Side-chain swaps in a minibinder against a DUF1871 family protein

The binder covers a largely helical surface of a DUF1871 family protein from Alphaproteobacteria. A tryptophan and several aliphatic side chains form its nonpolar middle, bordered by a proline-containing loop and by charged residues. All complexes described here are models, and every binding outcome is a prediction drawn from them, not a measurement.

Target sequence: MVRLVLHWAWDPIGVRGIPEAIDEYDGYAPAVFELLQRHAPIPEIADYLIHITRDRMGLEPDQNKSLDVAALLTGLHTIQG

Starting sequence of the 92-residue binder: QSKKEKALKLHVEKFPELRPLIEKFLELQGVDVKEIFEEAKELSKEKKEAKEKMVKYGKEEFGMSEEEVYENVFLPMLVAELYIEKRAKRNQ

Structure prediction before any mutation:
């Protein structure tokens, strides 16, 4: 779940549909999963996504998109239960 | 080892369990699930090259059918992309 949401919904680099890049963001999934498991608030998850975009990828983060992706991740995690 | 696992294979194997969760999430957000999936099907026509590459990769690396890759990976991920884009428009 987390790996796929990061690839298709978040995708700050823009690698959607490049099959060789399907695992581009997999290295960040464990940290996101840990945040979800400890019930981190949505703004905290969004801040992690913003940090990675800016500090690891050197890209300008989209704050609203980061919040929306964090909410999606949280909602799916909660429903999964 | 996790590096020996392919992300595509993991999605295809787990998506049948994830689909009800995605649909429930969309319903809770007030999204018409049938409509957004149909919209994703139309979007997939514009992304034909990306679909064909992903399907080829799944077939060659894991012996997956075109239907498995499309239904369990490509289409659901376009739905997620469309959902995020719709949220961005509502916030502006």
């Amino acid at each position: 779940m987390v790996r796929l949401v990061l690839h298709w919904a978040w995708d700050p680099i823009g690698v959607r549909g490049i099959p060789e890049a399907i695992d581009e963001y997999d290295g960040y999934a464990p940290a996101v999963f840990e945040l979800l498991q400890r019930h981190a608030p949505i703004p905290e998850i969004a801040d992690y996504l913003i940090h990675i975009t800016r500090d690891r990828m050197g890209l300008e983060p989209d704050q609203n998109k980061s919040l929306d992706v964090a909410a999606l991740l949280t909602g799916l995690h909660t429903i999964q239960g | 080892q996790s590096k020996k696992e392919k992300a595509l294979k993991l999605h295809v194997e787990k998506f049948p369990e994830l689909r009800p969760l995605i649909e429930k999430f969309l319903e809770l957000q007030g999204v018409d699930v049938k409509e957004i999936f149909e919209e994703a099907k139309e979007l997939s026509k514009e992304k034909k090259e990306a679909k064909e590459k992903m399907v080829k990769y799944g077939k060659e690396e894991f012996g997956m059918s075109e239907e498995e890759v499309y239904e369990n990976v490509f289409l659901p991920m376009l739905v997620a992309e469309l959902y995020i884009e719709k949220r961005a428009k509502r916030n502006q």

Each mutant is made from and compared with the baseline, the best design up to that point. Swapped residues always belong to the binder, and the residues they contact belong to the target.

The first mutant combines Lys24 to Phe and Phe25 to Trp in helix 1 with Glu81 to Gln in helix 4. Originally, Lys24 touches target Ile79, Phe25 lies across Leu72, Gly75, Leu76 and Ile79, and Glu81 forms a salt bridge with Arg16. The combination is predicted to be very harmful. No reliable bound arrangement emerges, perhaps because of added bulk, the lost charge pair, or both.

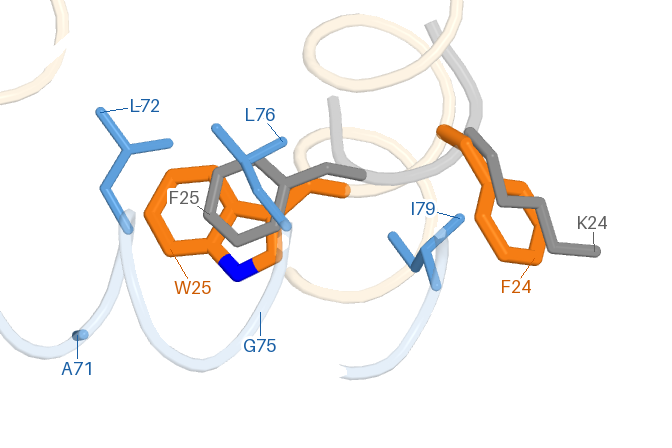
Binder swaps Phe25 to Trp and Lys24 to Phe near target Leu72, Gly75 and Ile79, with old side chains gray, new ones orange and target residues blue. Here and below, any dashes link polar atoms that lie close in one sampled model; some don't hold up in repeat predictions, and the text doesn't count them.

Ala7 to Tyr, Ala50 to Phe and Ala80 to Ile enlarge side chains in helices 1, 3 and 4. Ala7 meets target Ile22 and Asp23, Ala50 meets Gly17, and Ala80 only grazes Ala9. This mutant is predicted to improve binding and becomes the baseline. Tyr7 lies along target Pro19 and Ile22 and hydrogen bonds to His7 and the Gly17 backbone, while Phe50 and Ile80 both reach Trp8. The larger residues probably fill space that the alanines leave empty, although their separate contributions are unknown.

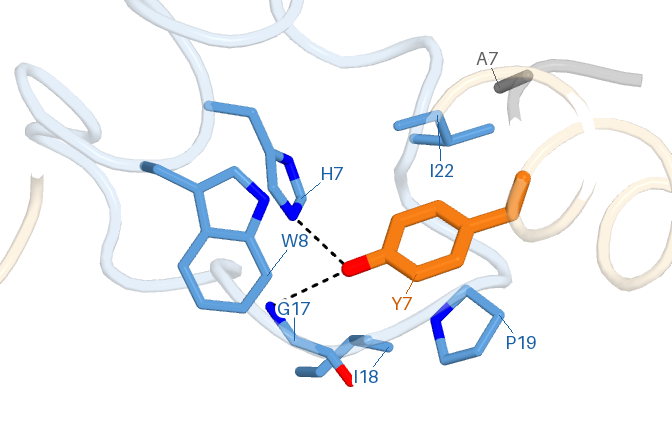
Ala7 to Tyr beside target His7, Gly17, Pro19 and Ile22, with the old binder laid onto the new pose.

Phe25 to Asp replaces a ring that now rests on target Ala71, Leu72 and Gly75, and the accompanying Glu81 to Leu replaces the partner of Arg16. The result is expected to be a much weaker binder. It cannot be placed on the target with confidence, plausibly because it offers a charge to a nonpolar patch and a hydrocarbon to an arginine.

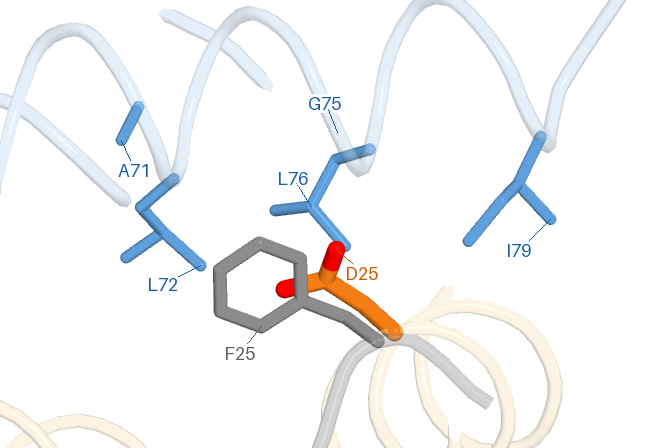
Phe25 to Asp, with target Ala71, Leu72 and Gly75.

Leu18 to Ile shifts the branch point of a helix 1 side chain that touches target Met1. Predicted binding is essentially unchanged, and the baseline stays. Ile18 also reaches Met1, suggesting that either aliphatic shape serves here.

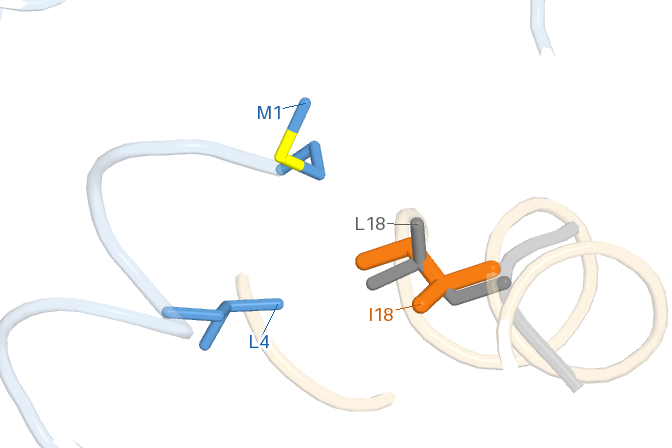
Leu18 to Ile beside target Met1 and Leu4.

The next mutant pairs Leu18 to Ile with Lys4 to Glu, at helix 1 positions that contact target Met1 and Pro19, respectively. The pair is computed to be favorable, and both swaps are carried forward. Since Ile18 alone is neutral, the gain likely comes from Glu4. Both residues keep the same partners, so the contacts do not explain the benefit of reversing the charge.

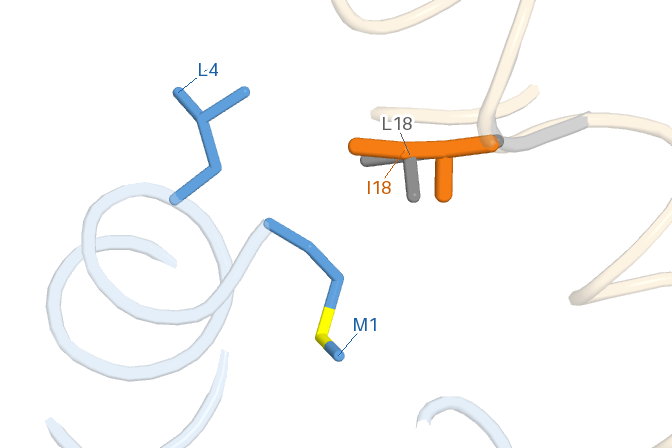
Leu18 to Ile in the double mutant, with target Met1 and Leu4.

Leu21 to Phe puts a ring where helix 1 meets target Ile79 and Gln80. The swap is predicted to impair binding. Phe21 touches the same residues, so the cause is unclear, though a rigid ring may fit less well than leucine.

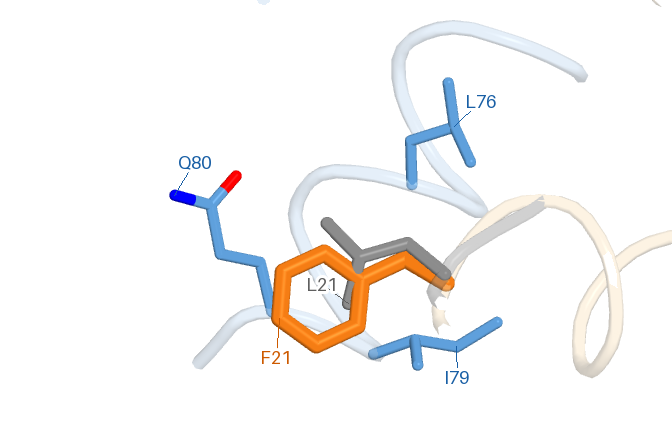
Leu21 to Phe near target Leu76, Ile79 and Gln80.

Glu4 to Lys, beside target Pro19, comes with Leu10 to Pro, where helix 1 touches Leu4 and Ile22. Together they are computed to be unfavorable. Lys4 has no lasting contact, and Pro10 reaches only target Arg3. Proline lacks the backbone hydrogen bond donor that a helix uses, but the return to Lys4 could also account for the loss.

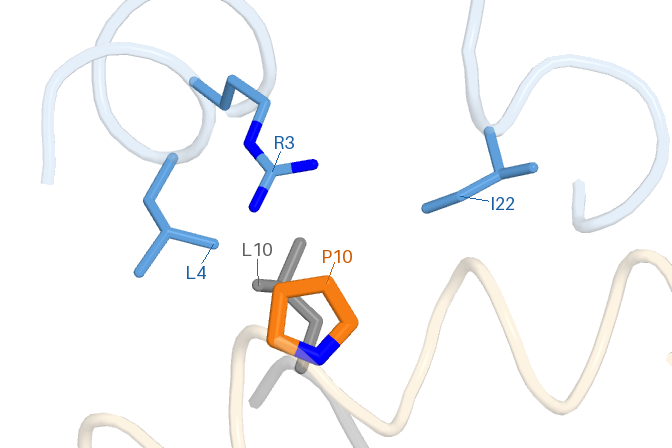
Leu10 to Pro among target Arg3, Leu4 and Ile22.

Phe15 to Trp enlarges a helix 1 ring lying against target Leu4 and Trp8. The swap is predicted to be harmless but brings no gain and is not kept. Trp15 retains both contacts, so the site appears to have room for a larger, mostly nonpolar ring.

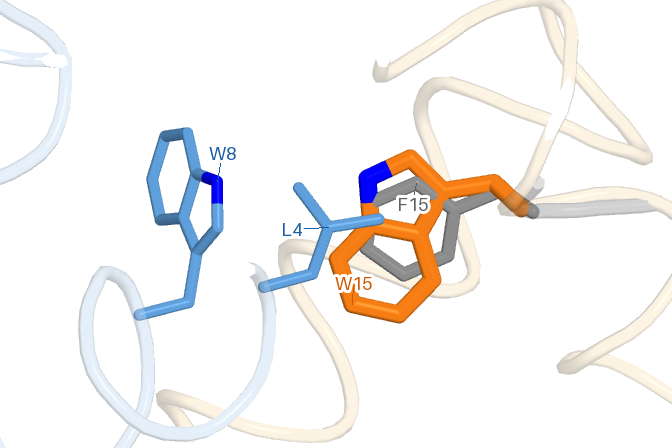
Phe15 to Trp beside target Leu4 and Trp8.

Phe15 to Tyr adds a hydroxyl to the same ring next to target Leu4 and Trp8. A weaker binder is expected. Tyr15 holds no persistent contact with the target. Because tryptophan is tolerated, the cost of burying a hydroxyl is a likelier cause than size alone.

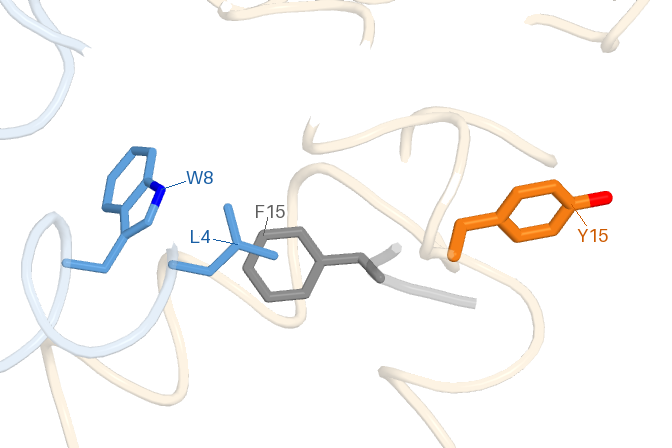
Phe15 to Tyr beside target Leu4 and Trp8.

Lys3 to Met, Phe15 to Tyr and Leu21 to Pro all fall in helix 1. Lys3 forms a salt bridge with target Asp23 and a hydrogen bond to the Glu20 backbone, Phe15 touches Leu4 and Trp8, and Leu21 touches Ile79 and Gln80. The set is computed to be strongly unfavorable. Met3 merely brushes target Pro19 and Glu20, Tyr15 loses Trp8, and Pro21 loses Ile79. The missing charge pair and a strained helix may add to the cost already seen for Tyr15.

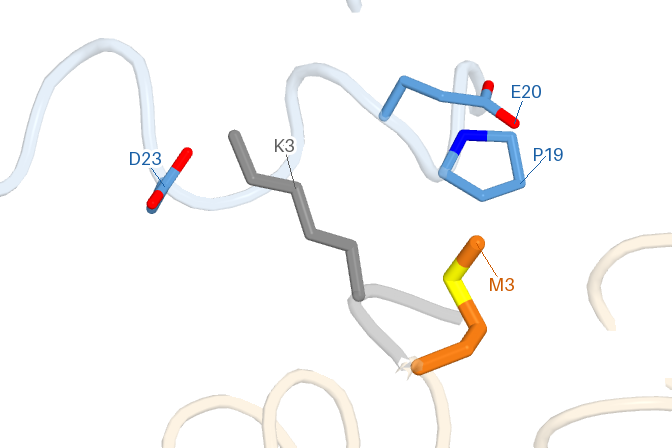
Lys3 to Met near target Pro19, Glu20 and Asp23.

Ile84 to Met alters a helix 4 residue surrounded by target Ala9, Lys65, Asp68 and Val69. This swap is predicted to be helpful and joins the baseline. Met84 contacts just Ala9 and Val69. Its flexible, unbranched chain may settle better on these nonpolar residues while staying clear of the charged ones, and methionine generally suits a helix.

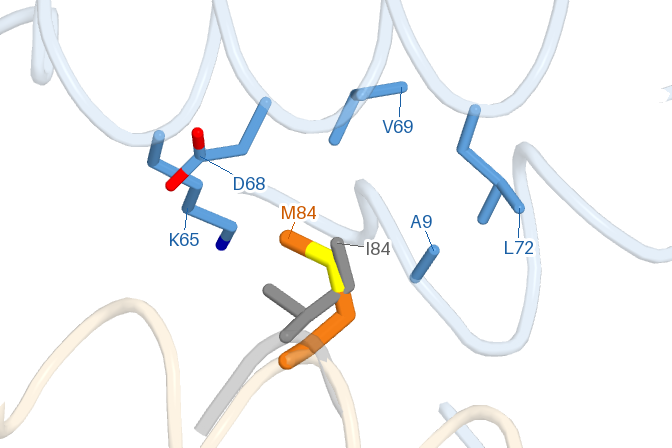
Ile84 to Met among target Ala9, Lys65, Asp68 and Val69.

Gln1 to Pro, Leu10 to Met and Met54 to Tyr are made together. Leu10 touches target Arg3, Leu4 and Ile22, whereas Gln1 at the chain's start and Met54 in helix 3 have no stable partner in the baseline. The mutant is predicted to impair binding. Met10 keeps the leucine's contacts and the other positions remain unengaged, so the interface offers no clear explanation.

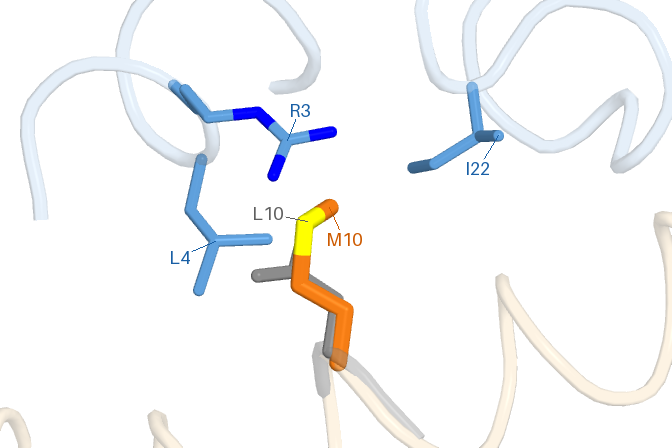
Leu10 to Met, with target Arg3, Leu4 and Ile22.

Another helix 1 mutant carries Leu10 to Phe, His11 to Tyr and Phe25 to Leu. Leu10 meets target Arg3, Leu4 and Ile22, His11 touches Leu4 and hydrogen bonds to Trp8, and Phe25 covers Ala71, Leu72 and Gly75. It is expected to be a far weaker binder. The model finds no trustworthy pose, and crowding near target Leu4 or loss of the histidine's hydrogen bond are only possible reasons.

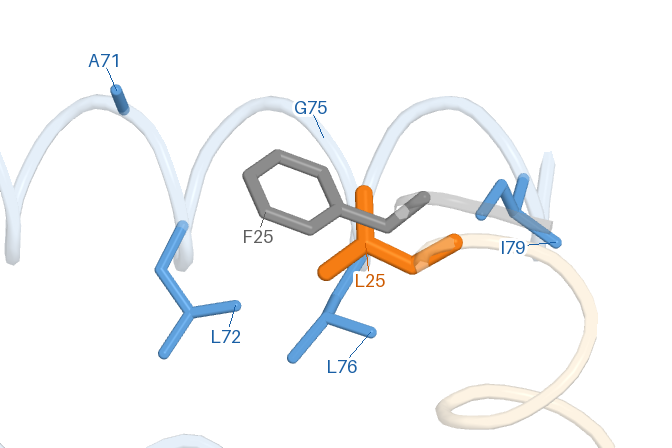
Phe25 to Leu in the triple mutant, with target Ala71, Leu72 and Gly75.

Lys3 to Ile is combined with Met77 to Phe and Met84 to Phe in helix 4. Lys3 pairs with target Asp23, Met77 leans on Trp8, and Met84 sits against Ala9 and Val69. These swaps are predicted to be very harmful. Ile3 touches target Pro19 and has no salt bridge, Phe77 stays on Trp8, and Phe84 extends to Asp68 and Leu72. The lost charge or the stiffer rings could be responsible.

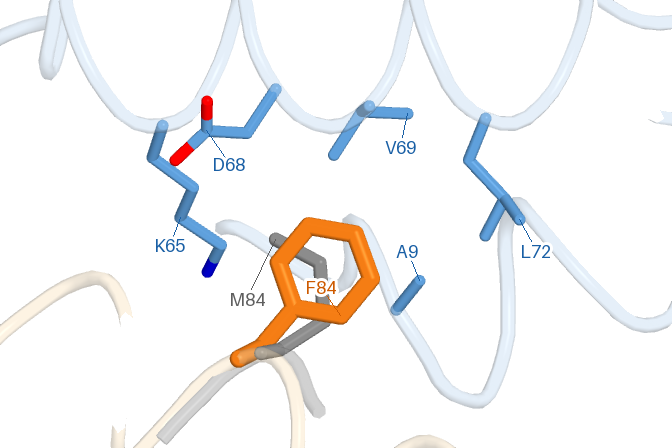
Met84 to Phe among target Ala9, Asp68, Val69 and Leu72.

Glu4 to Trp, Ile80 to Phe and Arg87 to Asn come next. Glu4 touches target Pro19, Ile80 touches Trp8 and Ala9, and Arg87 in helix 4 forms a salt bridge with Asp68. The effect is computed to be highly unfavorable. Trp4 adds target Ile22 and Phe80 trades Ala9 for Val5 and Leu76, but Asn87 cannot pair by charge and binder Tyr7 loses its hydrogen bonds. The new nonpolar contacts apparently fail to offset the polar losses.

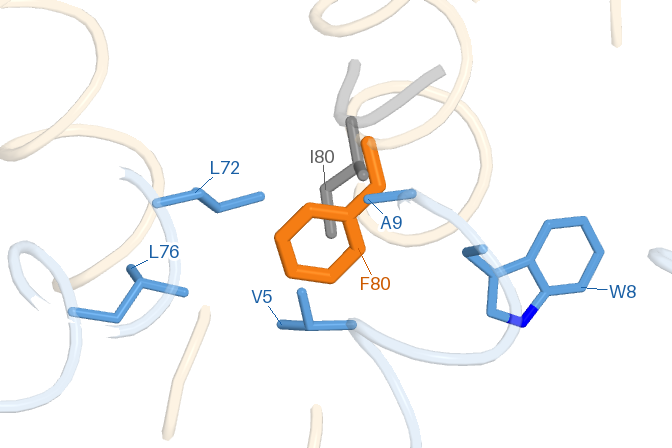
Ile80 to Phe near target Val5, Trp8, Ala9 and Leu76.

Lys3 to Ile and Phe15 to Asn replace the partner of target Asp23 and the ring against Leu4 and Trp8. The pair is predicted to impair binding severely. Ile3 moves to target Gly17 and Pro19, which binder Tyr7 no longer rests on, and Asn15 leaves Trp8 and hydrogen bonds to the Met1 backbone. That bond is probably poor compensation for a salt bridge and an aromatic contact.

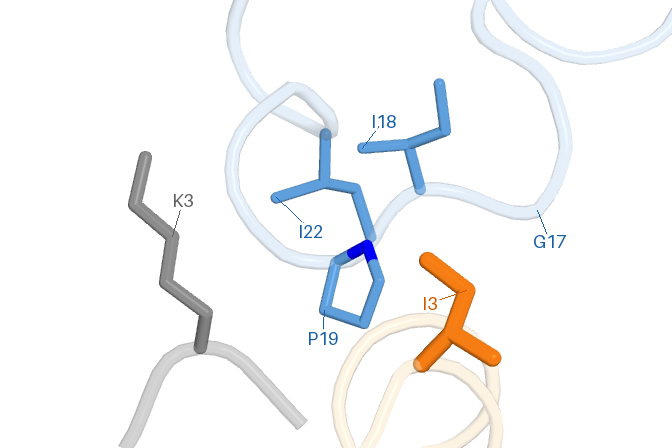
Lys3 to Ile near target Gly17, Ile18, Pro19 and Ile22, with the old binder laid onto the new pose.

Glu4 to Ser shortens the side chain that touches target Pro19. A much weaker binder is expected from this single swap. Ser4 hydrogen bonds to target Glu20 instead, while binder Tyr7 loses its hold on Gly17 and Leu10 parts from Ile22. Glutamate may therefore help to keep helix 1 aligned with the target loop.

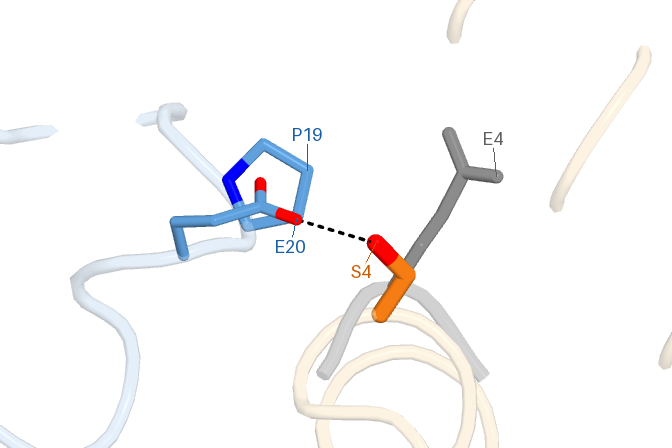
Glu4 to Ser beside target Pro19 and Glu20.

Phe25 to Leu, now on its own, replaces the ring over target Ala71, Leu72 and Gly75. It is predicted to be harmful. Leu25 shifts along the target helix to Gly75, Leu76 and Ile79. A flat ring probably covers the shallow surface at the glycine better than a branched chain does.

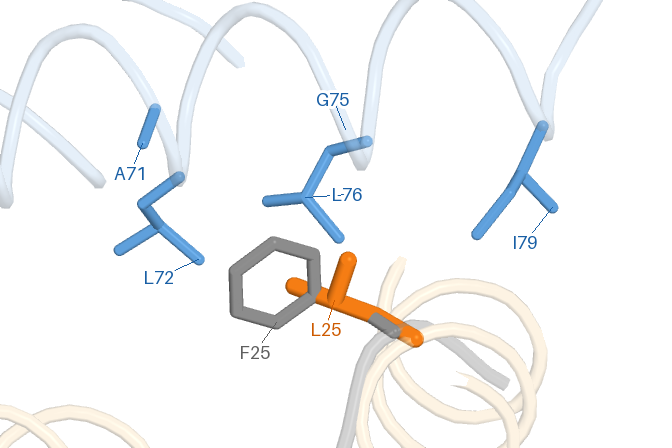
Phe25 to Leu alone, with target Ala71, Leu72, Gly75, Leu76 and Ile79.

Phe25 to Asn is joined by Glu81 to Asp and Asn91 to Arg in helix 4. Phe25 covers target Ala71, Leu72 and Gly75, Glu81 touches Trp8 and pairs with Arg16, and Asn91 meets Asn64. The mutant is computed to be strongly unfavorable. Asn25 reaches only target Ile79, Asp81 keeps the salt bridge but loses Trp8, and Arg91 pairs with Asp68 and hydrogen bonds to the Asn64 backbone. Lost nonpolar contact seems to outweigh the added polar bonds.

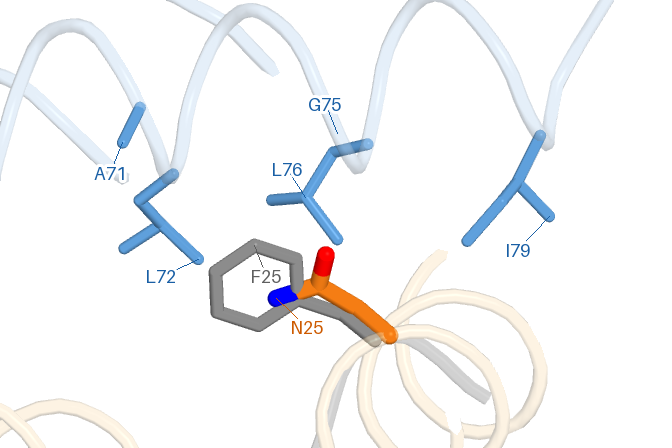
Phe25 to Asn, with target Ala71, Leu72, Gly75 and Ile79.

The best design of the series carries Lys4 to Glu, Ala7 to Tyr, Leu18 to Ile, Ala50 to Phe, Ala80 to Ile and Ile84 to Met. It is expected to be a much stronger binder than the starting design, and its interface is modeled with confidence.

Its sequence is: QSKEEKYLKLHVEKFPEIRPLIEKFLELQGVDVKEIFEEAKELSKEKKEFKEKMVKYGKEEFGMSEEEVYENVFLPMLVIELYMEKRAKRNQ

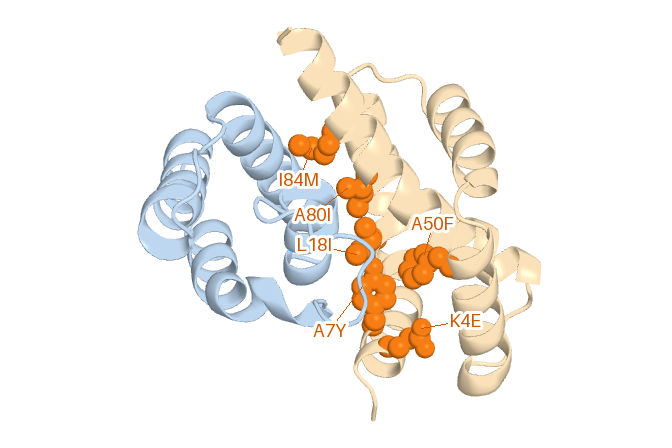
The whole final complex, with the target pale blue, the binder pale orange and side chains that differ from the start as orange spheres.

The predictions favor a binder that surrounds target Leu4, Trp8 and Ala9 with mostly nonpolar side chains. On the binder, this means Phe or Trp at position 15 and Met at 84, alongside Leu10, the hydrogen-bonding His11, Phe50, Met77 and Ile80. Further along helix 1, they accept Leu or Ile at 18, prefer Leu to Phe at 21, and prefer Phe to Leu at 25, over target Gly75. At the target loop around Gly17 and Pro19, they favor binder Glu4 and a hydrogen-bonded Tyr7, although Tyr7, Phe50 and Ile80 are supported only as a group.

The favored design also keeps salt bridges from binder Lys3, Glu81 and Arg87 to target Asp23, Arg16 and Asp68, respectively, none of which is tested in isolation. Single swaps argue against Ser at binder position 4 and Tyr at 15. With less certainty, the combined mutants argue against proline within helix 1, polar residues at 25, and further aromatic bulk at 10, 11, 77, 80 and 84.